Client: What is the target, and what is its site like?

Consultant: It is an S1 RNA-binding domain-containing protein from Vulcanisaeta. The site consists mostly of strands and loops, with aromatic and aliphatic side chains among charged ones.

Client: Here is the target sequence: MMSKREEKVDDIKKNVLTVRVARKELPDIGELVIGTVYRILEHGAYVLLDEYGGLEAYAPINEVVQSWFHDIKDYLRPGQKTVFRVIRVDARRKLVDVSFRKVREEEKKKKS

The starting binder is this nanobody: EVQLVESGGGLVQAGGSLRLSCVASGITLSDDLLAWYRQPPGNERDWVATIRGRVTVYADSVKGRFTVSRDNAKNTLYLQMNSLEPEDTATYYCWDSKNDIWGQGTLVTVSS

Predicted structure:
């Protein structure tokens, strides 16, 4: 017979597995997601998807600013938490790309 | 030892072409973001192109003239540069985001 501690551990594992099954591993294309900016690069930004356990996503510069002469640092800063739209998902490589500029202000307010 | 080594630079006349190579040793090139940068003489380093999975993005100044690609079997990142202009004169660097390493650079000089 399993001990009471072993039964509790099994319950926790079952709950964790149930939560993981109920939550998809990767977002869908077009989905609005909450992201926390953690690294700014000249060509884009890395964000962590809060709703996906901190899954790393990338926002290319052309999805943050409208033209090349704009500085990405004028639009995003490290630690900033804001809304992005998922624009690309490569399930095999587990790569997710997001857009900052393809989010309307009304969508941003509702998702926040 | 872990390193990226660029090669293929040199002197070329305007209108000419060059192909740069970036060979990784001691690591496998990331499936995440790989990038080419360039530093013109006396100027700041500028972003040129990125490849992430199968997606490529280019700075406006090189669109239509430059092509980034990779060969996983050779652990090599490439930059094909066509229709070169004197303004393309720079030291070109490759960068692997996930491994956070830079190459030593290869000099490209475009004469009028």
């Amino acid at each position: 017979m399993m001990s009471k501690r072993e039964e509790k551990v099994d319950d926790i594992k079952k709950n964790v597995l149930t939560v993981r099954v109920a939550r998809k591993e990767l977002p869908d294309i077009g989905e609005l997601v909450i992201g926390t900016v953690y690294r700014i690069l000249e060509h884009g930004a890395y964000v962590l998807l809060d709703e996906y356990g901190g899954l790393e996503a990338y926002a290319p510069i052309n999805e943050v600013v409208q033209s090349w002469f704009h500085d990405i640092k004028d639009y995003l800063r490290p630690g900033q938490k804001t809304v992005f739209r998922v624009i690309r998902v490569d399930a095999r490589r587990k790569l997710v790309d997001v857009s900052f500029r393809k989010v309307r202000e009304e969508e941003k307010k509702k998702k926040s | 030892e872990v390193q990226l080594v660029e090669s293929g630079g040199g002197l070329v006349q305007a209108g000419g072409s060059l192909r740069l190579s970036c060979v990784a040793s001691g690591i496998t090139l990331s499936d995440d973001l790989l990038a080419w940068y360039r530093q013109p003489p006396g100027n700041e380093r500028d972003w040129v192109a990125t490849i992430r999975g199968r997606v490529t993005v280019y700075a406006d100044s090189v669109k239509g003239r430059f092509t980034v690609s990779r060969d996983n079997a050779k652990n090599t990142l490439y930059l094909q540069m066509n229709s070169l202009e004197p303004e393309d004169t720079a030291t070109y660097y490759c960068w692997d985001s996930k491994n956070d390493i830079w190459g030593q650079g290869t000099l490209v000089t475009v004469s009028s």

Consultant: Numbering runs sequentially along each chain, with no antibody scheme. The structures and effects I describe are computational predictions, assessed at the interface, and none is measured.

Client: The first step is R52K, in the binder's CDR2. R52 lies against target Y58 and L95, hydrogen-bonds to the V96 backbone and forms a salt bridge with D97. Is binding impaired?

Consultant: Yes, predicted binding is severely impaired, and no reliable pose emerges. Lysine keeps the charge, but probably cannot replace arginine's flat guanidinium group, which donates hydrogen bonds in several directions. The starting design stays.

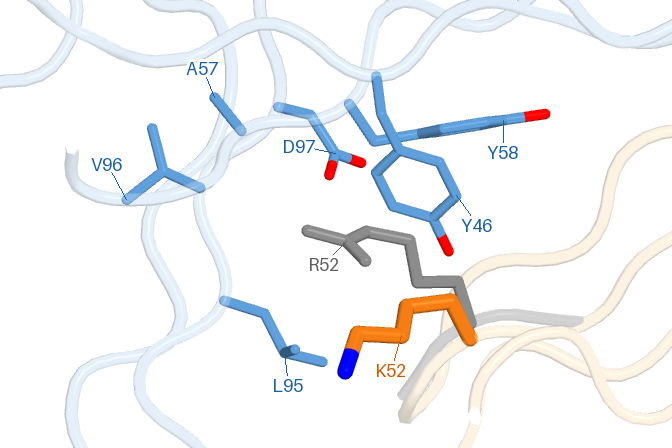
R52K overlaid on the earlier pose near target Y58, L95, V96 and D97, with the old side chain gray, the new one orange and target residues blue. Throughout, dashed lines are the polar contacts of just the one model drawn; the text counts only contacts that most of the models share.

Client: Neither binder T56, in CDR2, nor K98, in CDR3, has a steady target contact. Do T56P and K98T together give better affinity?

Consultant: Yes, better predicted affinity, making this the running best. Neither new residue touches the target steadily. Binder W95 leaves target R39 and L41, binder S97 loses its hydrogen bond to Y46, and R52 nears the like-charged R88. These contacts don't explain the gain, and neither substitution can be credited alone.

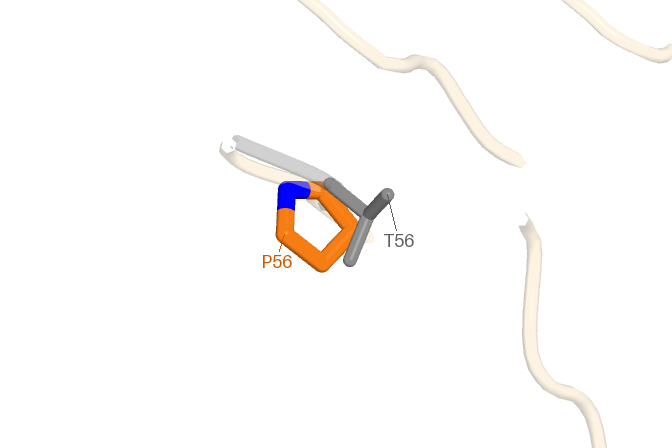
T56P, with no target residue close enough to draw.

Client: Binder R52 keeps its earlier partners and also has a backbone hydrogen bond with target R88. Can R52I be regarded as beneficial?

Consultant: No, it is predicted to be highly detrimental, with no dependable placement of the binder. Isoleucine is hydrophobic, but offers nothing polar to D97 or the V96 backbone.

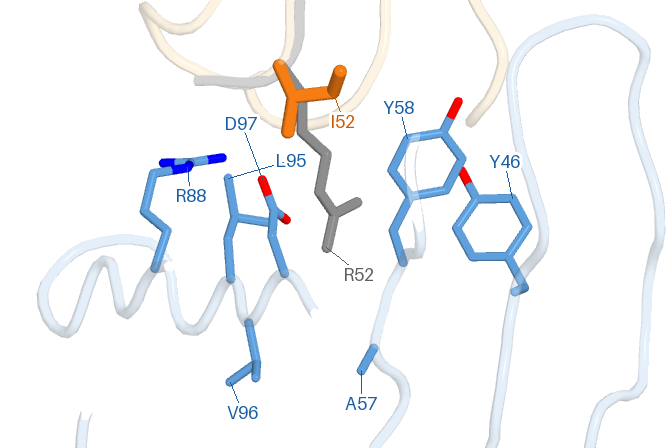
R52I overlaid on the earlier pose near target Y58, R88, V96 and D97.

Client: Binder D31, in CDR1, rests against target R93 and forms a salt bridge with it. Is binding impaired by D31E?

Consultant: No, predicted binding is preserved. Glutamate keeps the contact and the salt bridge, perhaps because the flexible arginine accommodates its extra length. With no clear gain, D31 stays.

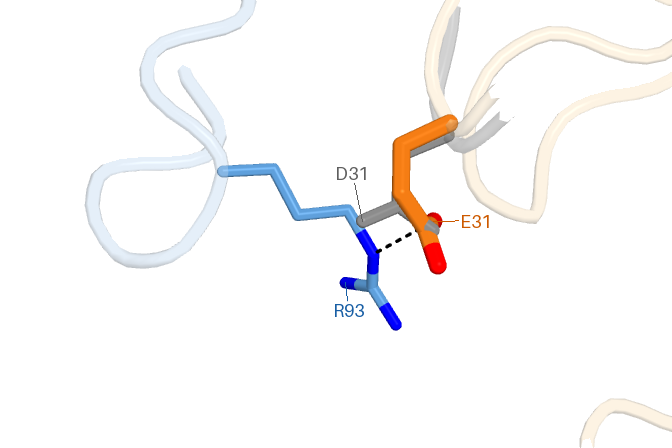
D31E beside target R93.

Client: Binder L33, also in CDR1, sits against target H43, Y46 and Y58. Does L33G give better affinity than the running best has?

Consultant: No, far poorer predicted affinity, and the pose becomes uncertain. Removing the side chain probably leaves a gap among those rings, and glycine may loosen the loop too.

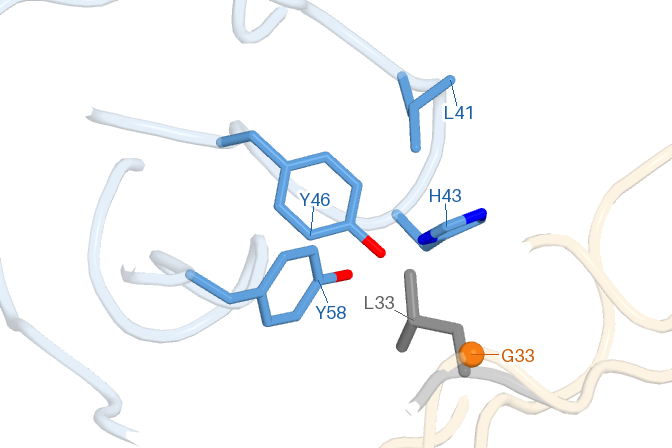
L33G overlaid on the earlier pose near target H43, Y46 and Y58.

Client: Binder R54, in CDR2, lies near target R93, another positive charge. Can R54D be regarded as beneficial?

Consultant: Yes, it is predicted to be beneficial, and it joins the running best. D54 forms a salt bridge with R93, while binder D60 gains a hydrogen bond to target W68. Turning repulsion into attraction is the likely reason.

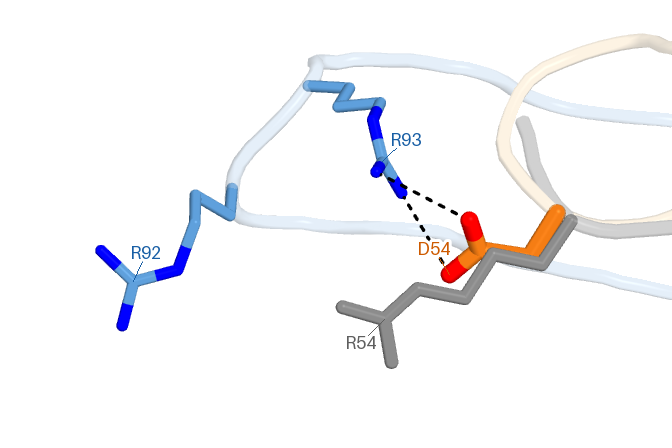
R54D near target R92 and R93.

Client: Binder D32, in CDR1, touches and hydrogen-bonds to target Y46, close to the like-charged E56, and D54 pairs with R93. Is binding impaired by D32S with D54Y?

Consultant: Yes, heavily impaired in the prediction, so both are dropped. S32 has no steady contact, and Y54 leans on R93 without a salt bridge. The lost polar interactions plausibly outweigh any relief near E56, though the blame cannot be divided between the substitutions.

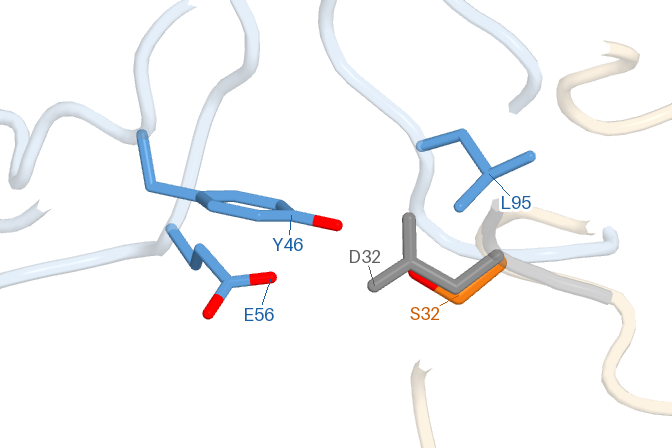
D32S near target Y46, E56 and L95.

Client: Binder T50, in CDR2, touches target H43. Does T50L improve on the affinity of the running best?

Consultant: No, the computed affinity is poorer. L50 still meets H43, but binder L33 loses that histidine and framework W47 loses target I61. The larger side chain seems to disturb its neighbours' fit.

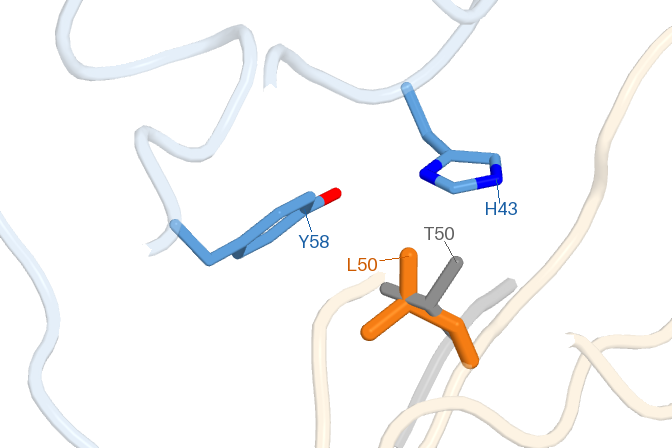
T50L near target H43 and Y58.

Client: Binder V55, in CDR2, touches only target R88. Can V55W be regarded as beneficial?

Consultant: Yes, it is predicted to help, and it enters the running best. W55 spreads over R88, V89, D90, L95 and D97, and binder V57 now reaches target P60. R52 loses its backbone hydrogen bond with R88 but also moves clear of that charge, and the hydrogen bond from D60 to W68 goes. The broad indole probably covers strand surface that valine leaves exposed.

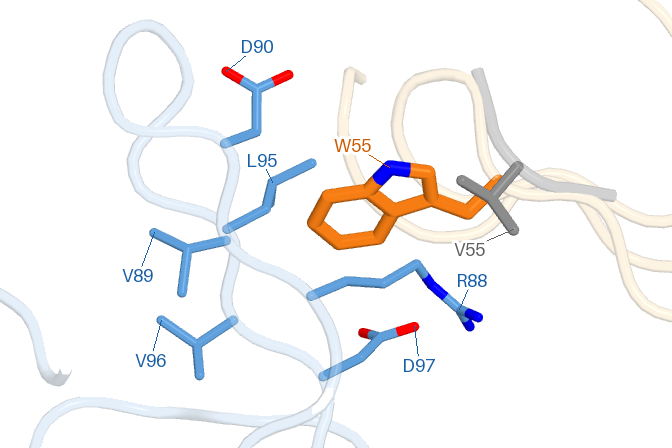
V55W beside target R88, V89, D90, L95 and D97.

Client: Binder L33 now contacts target Y46 and Y58. Is binding impaired by L33T?

Consultant: Yes, modelled binding is greatly impaired. T33 hydrogen-bonds to Y46 but no longer nestles against either tyrosine. A hydrogen bond apparently cannot replace leucine's hydrophobic fit.

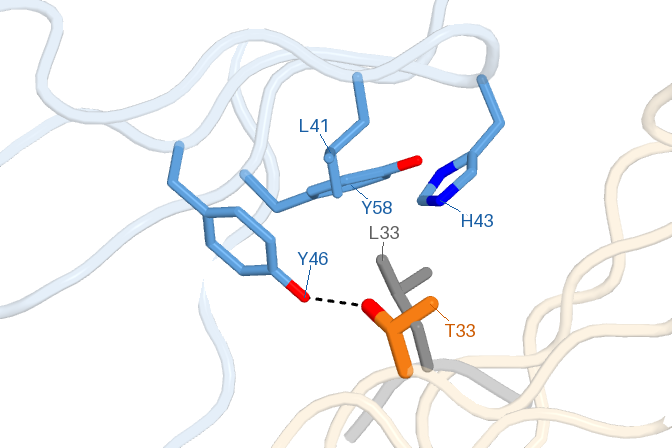
L33T near target H43, Y46 and Y58.

Client: Binder R52 still engages target Y58, L95, the V96 backbone and D97. Does R52N give better affinity than the running best has?

Consultant: No, expected affinity is far poorer, with no trustworthy pose. Asparagine can donate hydrogen bonds, but it is uncharged and probably too short to reach arginine's partners.

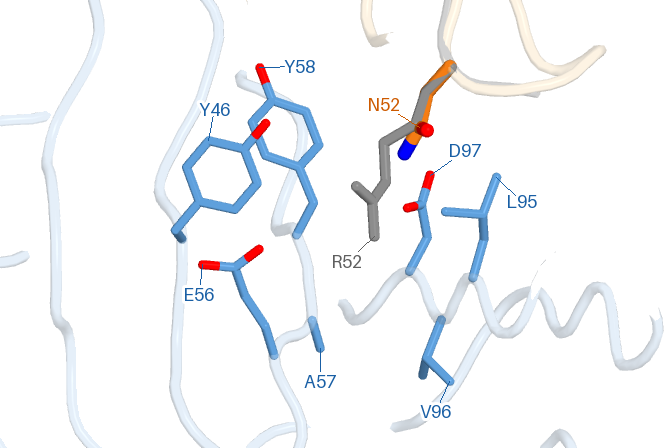
R52N overlaid on the earlier pose near target Y58, L95, V96 and D97.

Client: Can L33M be regarded as beneficial, where the binder's leucine meets target Y46 and Y58?

Consultant: No, it is predicted to be detrimental. M33 touches H43 and Y58 but not Y46, and binder D32 loses both its contact and its hydrogen bond with Y46. Methionine is hydrophobic too, so leucine's branched shape appears to matter.

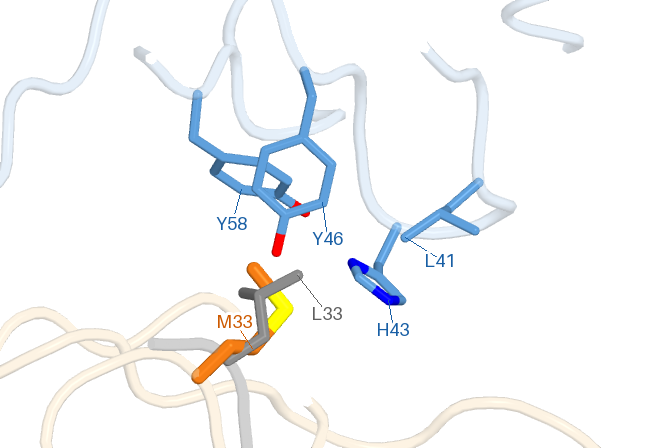
L33M near target H43, Y46 and Y58.

Client: Is binding impaired by R52F, replacing the binder arginine that lies along target Y58 and L95 and bonds to V96 and D97?

Consultant: Yes, predicted binding falls sharply, and the binder finds no convincing pose. Phenylalanine is flat like a guanidinium group, but lacks the charge and donors that this spot seems to need.

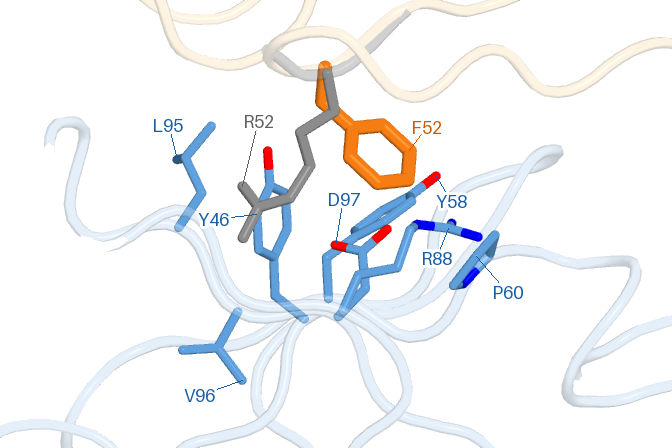
R52F overlaid on the earlier pose near target Y58, L95, V96 and D97.

Client: Binder D31 still touches target R93 and pairs with its charge. Does D31Q give better affinity?

Consultant: No, about equal predicted affinity, so D31 remains. Q31 stays against R93, with a hydrogen bond replacing the salt bridge. A polar partner seems sufficient here, possibly because D54 already supplies a countercharge.

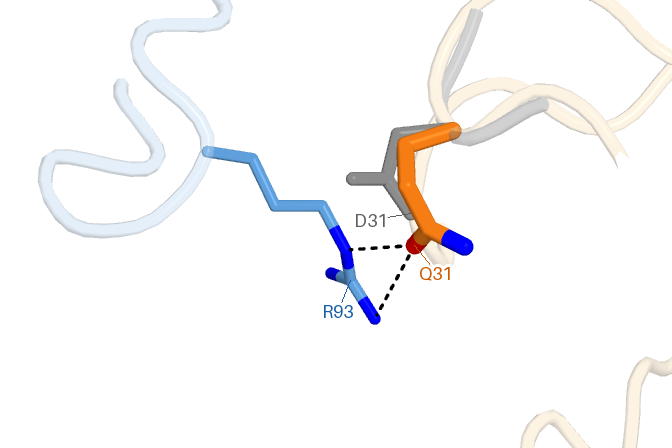
D31Q beside target R93.

Client: Can T50Q be regarded as beneficial, where the binder's threonine rests on target H43?

Consultant: No, the prediction makes it detrimental. Q50 trades H43 for a hydrogen bond to Y58, while binder L33 loses Y46 and W47 loses target E42. As with leucine, extra bulk probably unsettles the surrounding contacts.

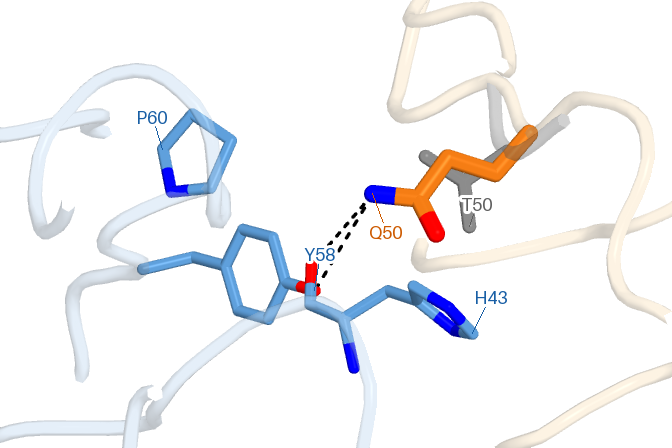
T50Q near target H43, Y58 and P60.

Client: Binder D31 pairs with target R93, and R52 holds Y58, L95, V96 and D97. Is binding impaired by D31E with R52Y?

Consultant: Yes, predicted binding is badly impaired, and no credible pose results. R52Y is the likelier cause, since D31E alone is tolerated in an earlier design and every other replacement of R52 costs the pose. Tyrosine's hydroxyl cannot supply a salt bridge to D97.

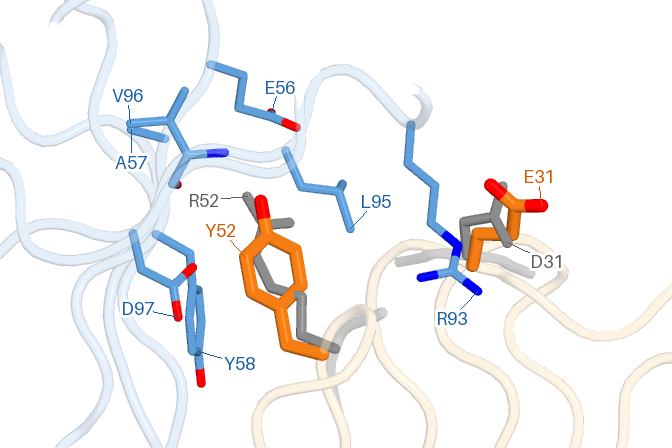
R52Y and D31E overlaid on the earlier pose near target Y58, R93, V96 and D97.

Client: Which design is best overall?

Consultant: The one carrying R54D, V55W, T56P and K98T. Its predicted binding is far better than the starting design's, and its interface is modelled with confidence.

Its sequence is: EVQLVESGGGLVQAGGSLRLSCVASGITLSDDLLAWYRQPPGNERDWVATIRGDWPVYADSVKGRFTVSRDNAKNTLYLQMNSLEPEDTATYYCWDSTNDIWGQGTLVTVSS

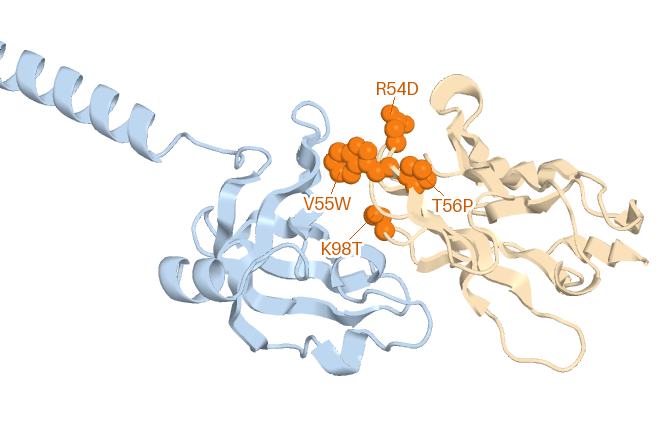
The whole final complex, with the target pale blue, the binder pale orange and the side chains that differ from the start as orange spheres.

Client: What does this target want from a binder?

Consultant: The predictions favor a CDR1 and CDR2 interface built around arginine at binder position 52, lying against target Y58 and L95 while bonding to D97 and the V96 backbone. They favor leucine at 33 against Y46 and Y58, compact threonine at 50 beside H43, and broad tryptophan at 55 over the surface around R88 and L95. Target R93 is best met by aspartate at 54, while position 31 accepts aspartate, glutamate or glutamine. D32 seems worth keeping for Y46, although its role is not isolated, and P56 and T98 help as a pair for unclear reasons.

The predictions argue against replacing R52, even with lysine, shrinking or reshaping L33, enlarging position 50, or leaving a positive charge at 54 facing R93.